# Fitting a Helical Minibinder to Initiation Factor IF-1

How can a pair of helices cover a patch of greasy side chains while also satisfying the polar groups scattered around it? That is the problem posed by this site on bacterial translation initiation factor IF-1, where strands and loops present aromatic rings and aliphatic side chains alongside backbone groups that can form hydrogen bonds.

Target sequence: MAYKPKSKPYKSNKKKSNKAPESNISKTPQTEPTASDQPEGFSVNKKGFIELEGQVLELLPNATFKVELENGHEILAHLSGRMRMHKIRLLPFDKVKIEMSPYDTTKGRITYRY

Starting binder, 75 residues: PEHYESLEEYLDSPEGRAAWRELYELGLEILLDNGRSKSVADAIFDKYYAARKEYKNLIDVVFDILAEILAIIAQ

A model of the two together, with the target as the first chain:
Amino acid sequence: MAYKPKSKPYKSNKKKSNKAPESNISKTPQTEPTASDQPEGFSVNKKGFIELEGQVLELLPNATFKVELENGHEILAHLSGRMRMHKIRLLPFDKVKIEMSPYDTTKGRITYRY
Amino acid sequence: PEHYESLEEYLDSPEGRAAWRELYELGLEILLDNGRSKSVADAIFDKYYAARKEYKNLIDVVFDILAEILAIIAQ
């Protein structure tokens, strides 16, 4: 269900029944950075790279990974230099964000692990 | 409907229109950088927009558009 944002704009439905005593301290709440994580979306990064989401299928030598996109395409992806510097390890089935050059749709660079 | 049933439905949404604009700007930049004209970009994108009912999602059409653009600039 690659693309299932059914219409749910996140309607702020809170059944907050007011019964809860609310102390003066406002809750800290809700800091979810969901806005930056577009679901299965498409976007073009700063300088013309395409950002896609995928799932790791297989680990290969030299920090290379086979990743499946939501439409079934498989691409070979390497960790970004930043991720290598932070020693990020990926496992099969991890969800990742990939930058892909529009000039070579068979390869990509993994920039984030969800 | 729980989710978009086709590319056409998605592109009627604000987020779909924004995504299409980003894709167009990318394709236009590639074509211009490789010696083609804006009218080539417009023709390609008008064609795939008109075919939007034939696609289930944006990712599929992205790969088809890029393949056509790359084929054109390889000539």
């Amino acid at each position: 269900m690659a693309y299932k944002p059914k219409s749910k704009p996140y309607k702020s439905n809170k059944k907050k029944s007011n019964k809860a005593p609310e102390s003066n301290i406002s809750k800290t709440p809700q800091t979810e950075p969901t806005a930056s994580d577009q679901p299965e979306g498409f976007s073009v990064n700063k300088k013309g790279f395409i950002e896609l989401e995928g799932q790791v299928l297989e680990l290969l030598p030299n920090a290379t990974f086979k990743v499946e996109l939501e439409n079934g395409h498989e691409i070979l992806a390497h960790l970004s230099g930043r991720m290598r510097m932070h020693k990020i390890r990926l496992l099969p089935f991890d969800k990742v964000k990939i930058e892909m050059s529009p000039y070579d749709t068979t390869k990509g660079r993994i920039t984030y692990r969800y | 409907p729980e989710h978009y049933e086709s590319l056409e439905e998605y592109l009627d949404s604000p987020e779909g229109r924004a995504a299409w604009r980003e894709l167009y700007e990318l394709g236009l930049e590639i074509l211009l950088d490789n010696g083609r004209s804006k009218s080539v970009a417009d023709a390609i994108f008008d064609k795939y927009y008109a075919a939007r009912k034939e696609y289930k999602n944006l990712i599929d059409v992205v790969f088809d558009i890029l393949a056509e653009i790359l084929a054109i600039i390889a000539q």

All the structures and binding outcomes here come from computation, and none has been measured.

At the start, the binder's helix 2 lays Leu23 against target Phe42 and Leu26 against target Val44, Gly48, Ile50 and Pro102. Helix 4 sets Phe63 against target Leu69, His73, Met100 and Thr105. Each trial makes several changes to the template, meaning the best binder so far, so any explanation that singles out one change is an inference.

## Helix 4 and the edges of the site

What do D60S/L70R, both in helix 4, do to the starting design?

Result: Predicted binding is greatly improved, and this variant becomes the template. Binder Leu70 only rests against target Tyr103. Arginine keeps that contact and adds hydrogen bonds to target Thr105 and the Pro102 backbone, so its greasy stem and polar tip may both suit this loop. Binder Ser60 gives up the aspartate's hydrogen bond to target Asn71, and the binder shifts, letting its Asn57 bond to the backbone of target Glu70.

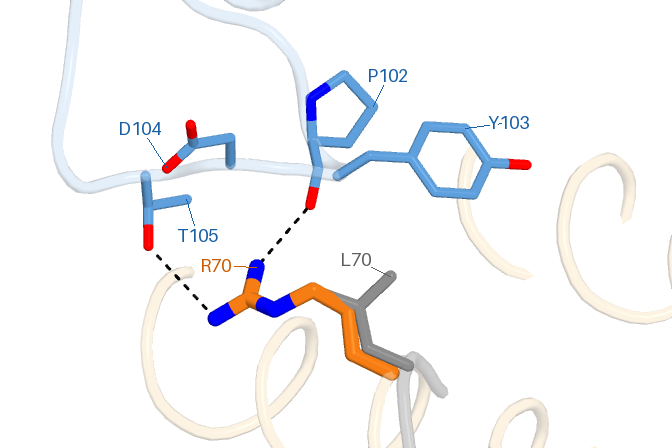
L70R beside target Pro102, Tyr103 and Thr105, with the old side chain gray, the new one orange and target residues blue. Each close-up shows one of several predicted models, with close polar atoms joined by dashes; the text counts only contacts that most of the models share.

How does E29R/I59T fare?

Result: Predicted binding is improved, and both changes carry forward. In helix 4, binder Ile59 lies against target Phe42, Glu70 and Asn71. Threonine contacts target Leu52 and Asn71 and hydrogen-bonds to Glu70, plausibly a better match for this partly polar edge. Binder position 29, in helix 2, makes no lasting contact with either side chain.

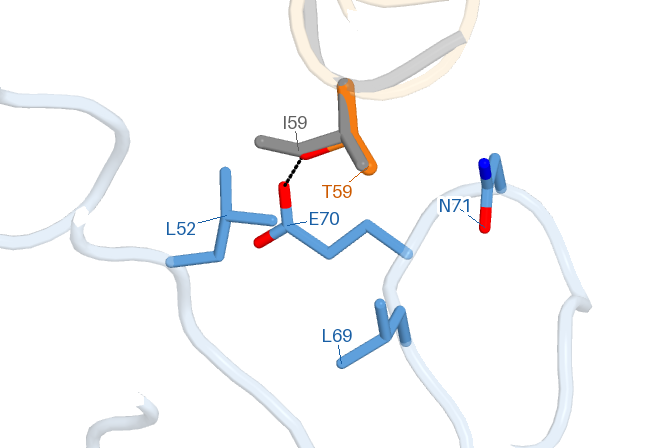
I59T near target Leu52, Glu70 and Asn71, with the old binder overlaid on the new pose.

What happens with E15R/N57S, in helix 2 and the loop before helix 4?

Result: Predicted binding is sharply reduced, so the template stays. Binder Arg15 reaches target Gln38 and forms a salt bridge with Glu40, where the original glutamate has no steady partner. However, binder Ser57 loses the hydrogen bond to the target's Glu70 backbone, and the pose shifts. A new salt bridge does not guarantee a better interface.

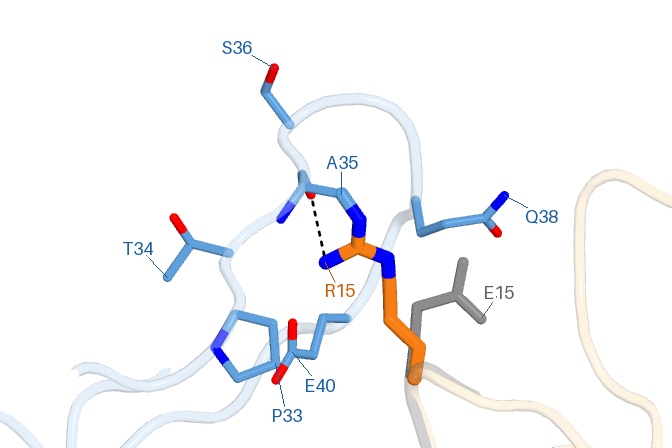
E15R near target Gln38 and Glu40, with the old binder overlaid on the new pose.

## Helix 2 and its neighbours

What is the effect of P1N/N34W/N57H?

Result: Predicted binding is greatly reduced. In the template, binder Pro1 touches target Glu40, while binder Asn34 and Asn57 hydrogen-bond to target Tyr103 and the Glu70 backbone, respectively. The variant cannot be placed reliably on the target. Bulky rings may fit poorly in place of the small amides, but there are no new contacts to check.

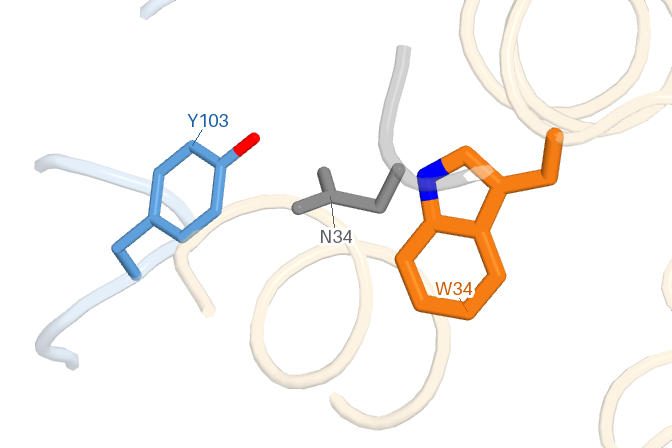
N34W beside target Tyr103, with the variant superimposed on the template's pose.

Where does E22G/L26H, in the middle of helix 2, lead?

Result: Predicted binding is strongly reduced, and no dependable binding arrangement emerges. Binder Glu22 normally hydrogen-bonds to the backbone of target Val44, while binder Leu26 covers target Val44, Gly48 and Pro102. Glycine removes the bonding side chain and can loosen a helix, and histidine brings polarity to a nonpolar patch. Either could contribute.

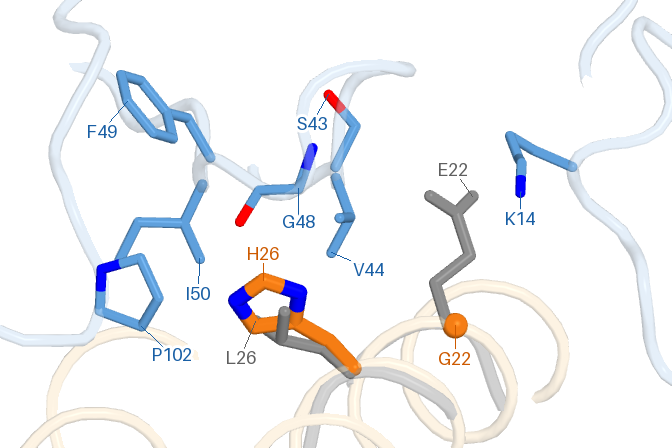
E22G/L26H near target Val44, Gly48 and Pro102, superimposed on the template's pose.

How about E22W/L66Q, with one change on each contacting helix?

Result: Predicted binding is greatly reduced. The binder adopts a different pose, in which Trp22, lacking the glutamate's bond to target Val44, occupies the patch around target Leu69, His73 and Met100. Binder position 66 moves from target Pro102 to Phe42 and Val44. The tryptophan may be competing for the surface that binder Phe63 covers in the template.

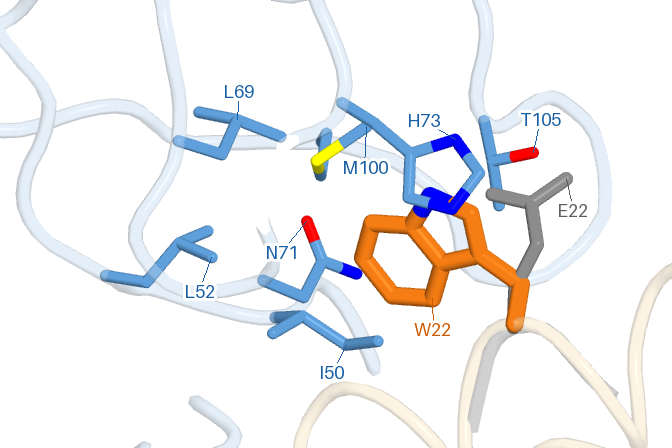
E22W among target Leu69, His73 and Met100, with the old binder overlaid on the new pose.

What does P1R/A19W do?

Result: Predicted binding is reduced by a wide margin. Binder Ala19 only grazes target Phe42, whereas tryptophan presses against it and bonds to its backbone. Binder position 1 moves from target Glu40 to Asp37 and Pro39. The pose shifts and binder Glu22 loses its bond to target Val44, suggesting that the added bulk displaces a useful interaction.

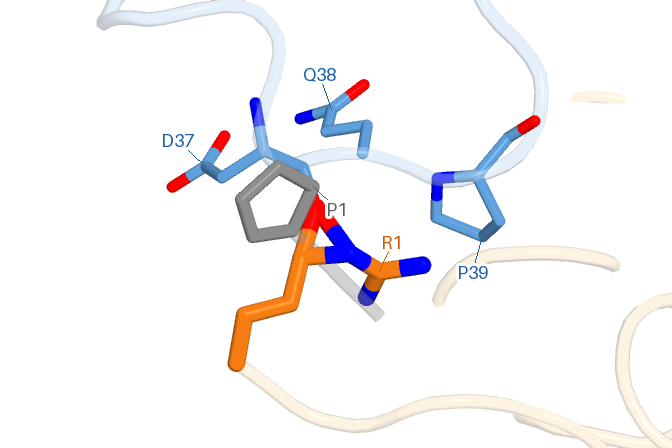
P1R near target Asp37 and Pro39, with the old binder overlaid on the new pose.

## The target's Phe42 and Tyr103 loops

How does the binder respond to N57K/L58V, at the start of helix 4?

Result: Predicted binding is essentially unchanged, and the template is kept. Binder Lys57 trades the backbone hydrogen bond to target Glu70 for contact with Glu70 and Asn71, and binder Val58 still meets target Phe42. In the shifted pose, binder Tyr10 reaches target Gly41 and Phe42 and bonds to the latter's backbone, which may offset the loss.

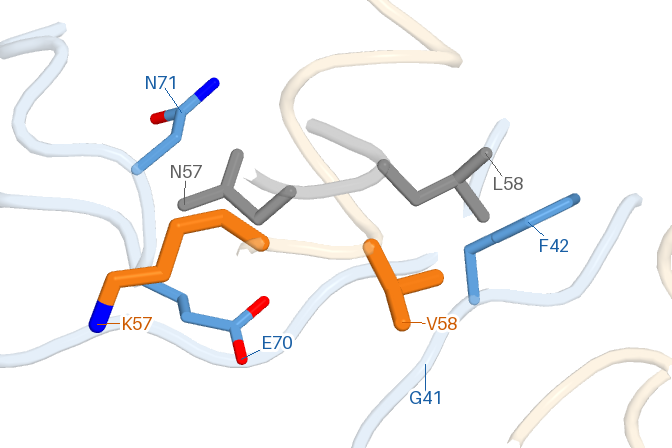
N57K/L58V with target Gly41, Phe42, Glu70 and Asn71.

What follows from L23V/R29E/V62T?

Result: Predicted binding is sharply reduced. Binder positions 23 and 62 both still touch target Phe42, and binder position 29 still has no steady partner. Apart from binder Thr59 slipping off target Leu52, the contacts explain little. A shorter valine and a more polar threonine may enclose the aromatic ring less well.

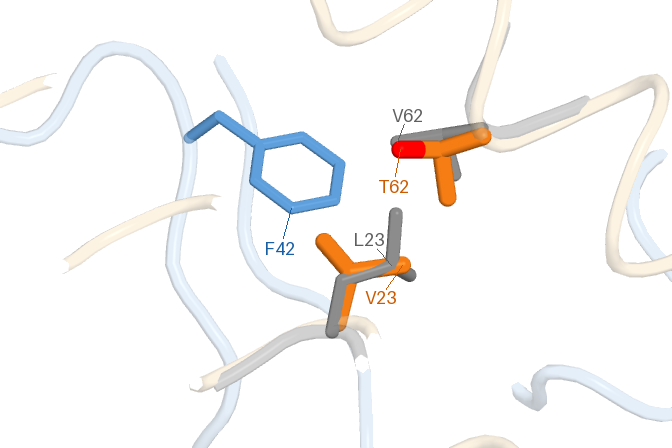
L23V/V62T around target Phe42, with the old binder overlaid on the new pose.

How does R21A/R70N compare with the template?

Result: Predicted binding is greatly reduced. Binder Asn70 retains the bond to the target's Pro102 backbone and the contact with Tyr103, but loses arginine's bond to Thr105. Its shorter reach may matter. Binder position 21, in helix 2, has no persistent target contact before or after, so any effect there is probably indirect.

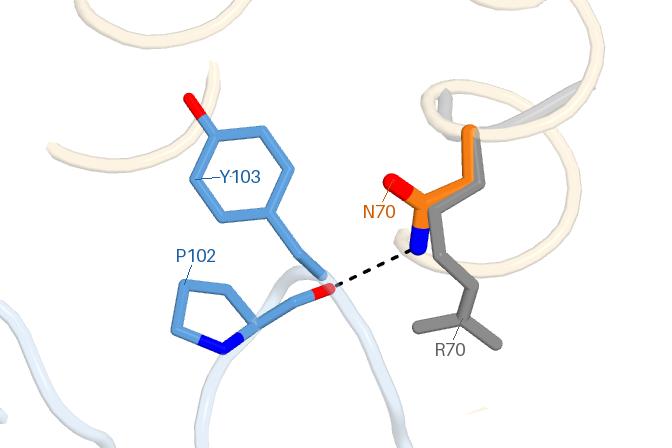
R70N beside target Pro102 and Tyr103, with the old binder overlaid on the new pose.

What if T59I/R70L restores two starting residues?

Result: Predicted binding is strongly reduced. Binder Ile59 adds contact with target Phe42 but cannot make threonine's hydrogen bond to target Glu70. Binder Leu70 keeps target Tyr103 but drops the bonds to Pro102 and Thr105. These positions appear to benefit from polar groups as well as nonpolar contact.

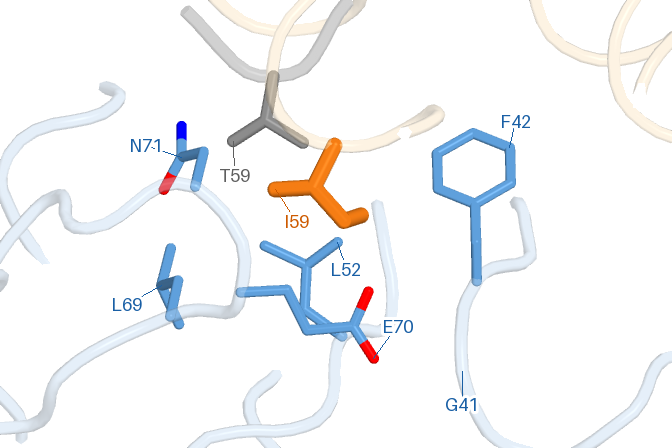
T59I among target Phe42, Leu52, Glu70 and Asn71.

What comes of A18R/N34H/L58F?

Result: Predicted binding is improved, and all three changes enter the template. In helix 2, binder Arg18 hydrogen-bonds to the backbone of target Phe42, where alanine has no steady contact. Binder Phe58 replaces leucine against the same residue, possibly gaining from ring-to-ring contact, and binder Ala19 settles against it too. Binder His34 leans on target Tyr103 in place of asparagine's hydrogen bond.

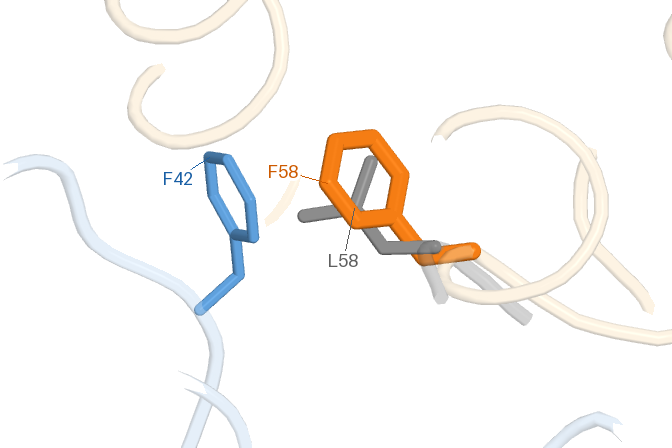
L58F beside target Phe42.

## The target's strands and their bordering loops

What does L26K/I73V do to this template?

Result: Predicted binding is greatly reduced, with no trustworthy pose. Binder Leu26 covers target Val44, Gly48 and Pro102, and burying a charged lysine there would probably be costly. Shortening binder Ile73, near the end of helix 4, could also weaken its contact with target Tyr103.

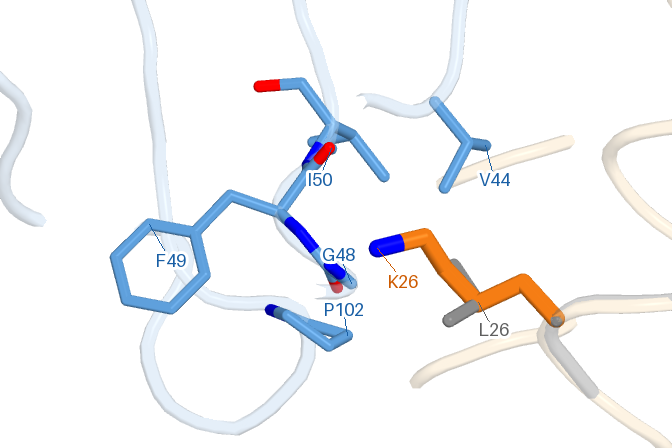
L26K near target Val44, Gly48 and Pro102, superimposed on the template's pose.

How do the two tyrosines of L26Y/F63Y fare?

Result: Predicted binding is heavily reduced, and the binder's placement becomes uncertain. Tyrosine may be too large for the space binder Leu26 fills beside target Gly48. At binder position 63, it adds a hydroxyl that may lack a partner where phenylalanine meets target Leu69, His73, Met100 and Thr105.

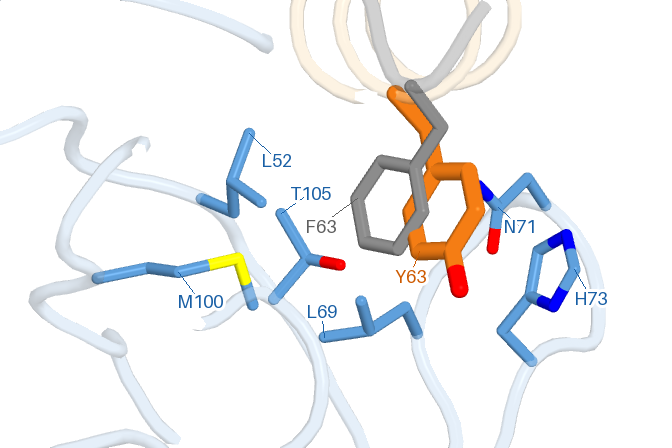
F63Y among target Leu69, His73, Met100 and Thr105.

What is the outcome of N57E/R70L?

Result: Predicted binding is sharply reduced. Binder Glu57 and Leu70 still touch target Glu70 and Tyr103, respectively, but the hydrogen bonds to the target backbone at Glu70 and Pro102 disappear. The new glutamate also sits beside a like charge, which may add repulsion.

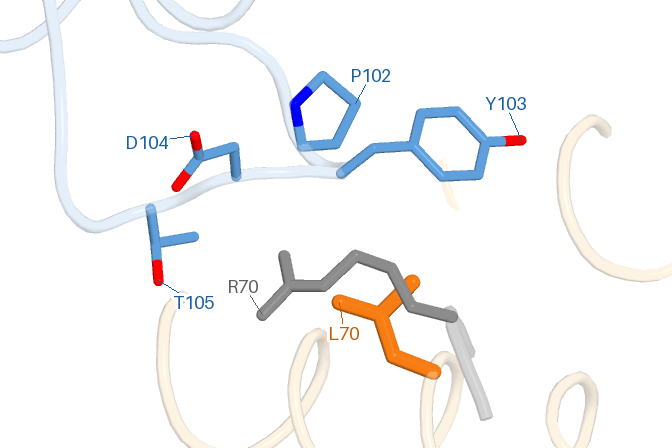
R70L beside target Pro102, Tyr103 and Thr105.

What happens with E22I/F58M?

Result: Predicted binding is reduced, though less severely than in the preceding trial. Binder Ile22 touches target Val44 but cannot make glutamate's bond to its backbone. Binder Met58 stays against target Phe42, while binder Ala19 loses that contact. Both the missing bond and the missing ring could matter.

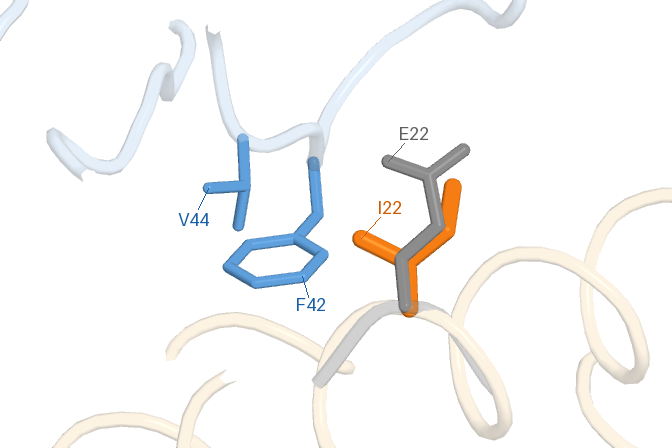
E22I near target Phe42 and Val44, with the old binder overlaid on the new pose.

How does helix 4 respond to T59F/V62I?

Result: Predicted binding is greatly reduced. Binder Phe59 spreads over target Leu52, Leu69, Glu70 and Asn71, and its backbone bonds to Asn71. Binder Ile62 meets target Phe42 as valine does. However, the hydrogen bonds from binder Thr59 and Asn57 to target Glu70 are gone, and the extra nonpolar contact apparently fails to compensate.

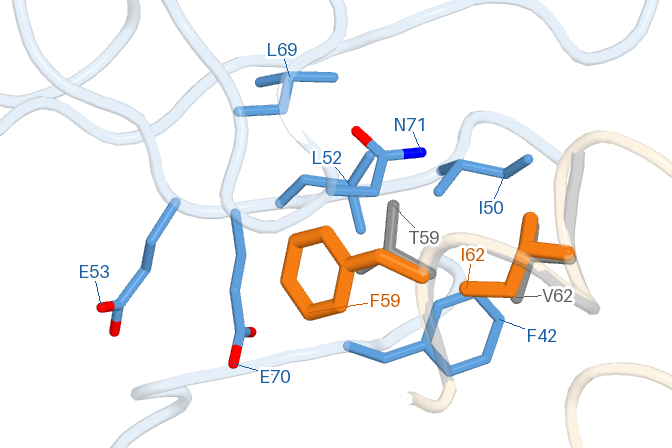
T59F/V62I near target Phe42, Leu52, Glu70 and Asn71, with the old binder overlaid on the new pose.

## The whole interface

The best design carries A18R/E29R/N34H/L58F/I59T/D60S/L70R, and its predicted binding is greatly improved over the start, with a confidently modelled interface.

Final sequence: PEHYESLEEYLDSPEGRRAWRELYELGLRILLDHGRSKSVADAIFDKYYAARKEYKNFTSVVFDILAEIRAIIAQ

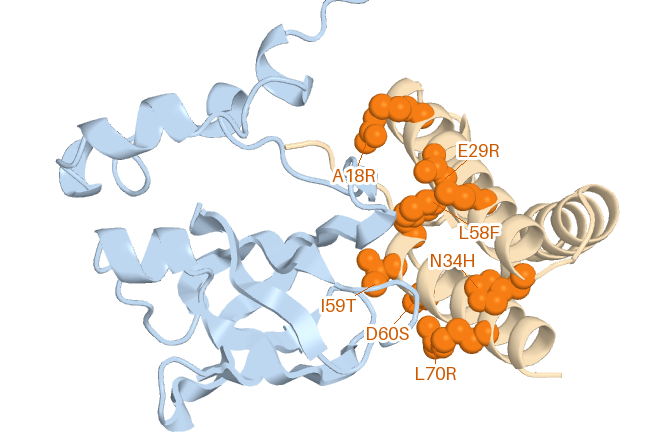
The final complex, with the target pale blue, the binder pale orange and side chains that differ from the start as orange spheres.

The predictions favor a nonpolar centre of well-fitted side chains. Binder Leu26 covers target Val44, Gly48 and Pro102, binder Ile30 and Leu66 also meet that proline, and binder Phe63 covers the patch around target Leu69 and Met100. Binder Ala19, Leu23, Phe58 and Val62 surround target Phe42, while binder His34 and Ile73 rest against target Tyr103.

Around that centre, they favor hydrogen bonds, especially to the target's backbone: binder Arg18 to target Phe42, binder Glu22 to target Val44, and the long binder Arg70 to target Pro102. Small, polar Thr59 and Asn57 on the binder engage target Glu70, although the Asn57 bond appears replaceable.

Because the changes come in groups, no single preference is proven. Still, the predictions argue against polar or bulky replacements for binder Leu26, tryptophan at binder positions 19, 22 or 34, shorter side chains at position 70, and trading the hydrogen bonds at positions 22 and 59 for more greasy contact.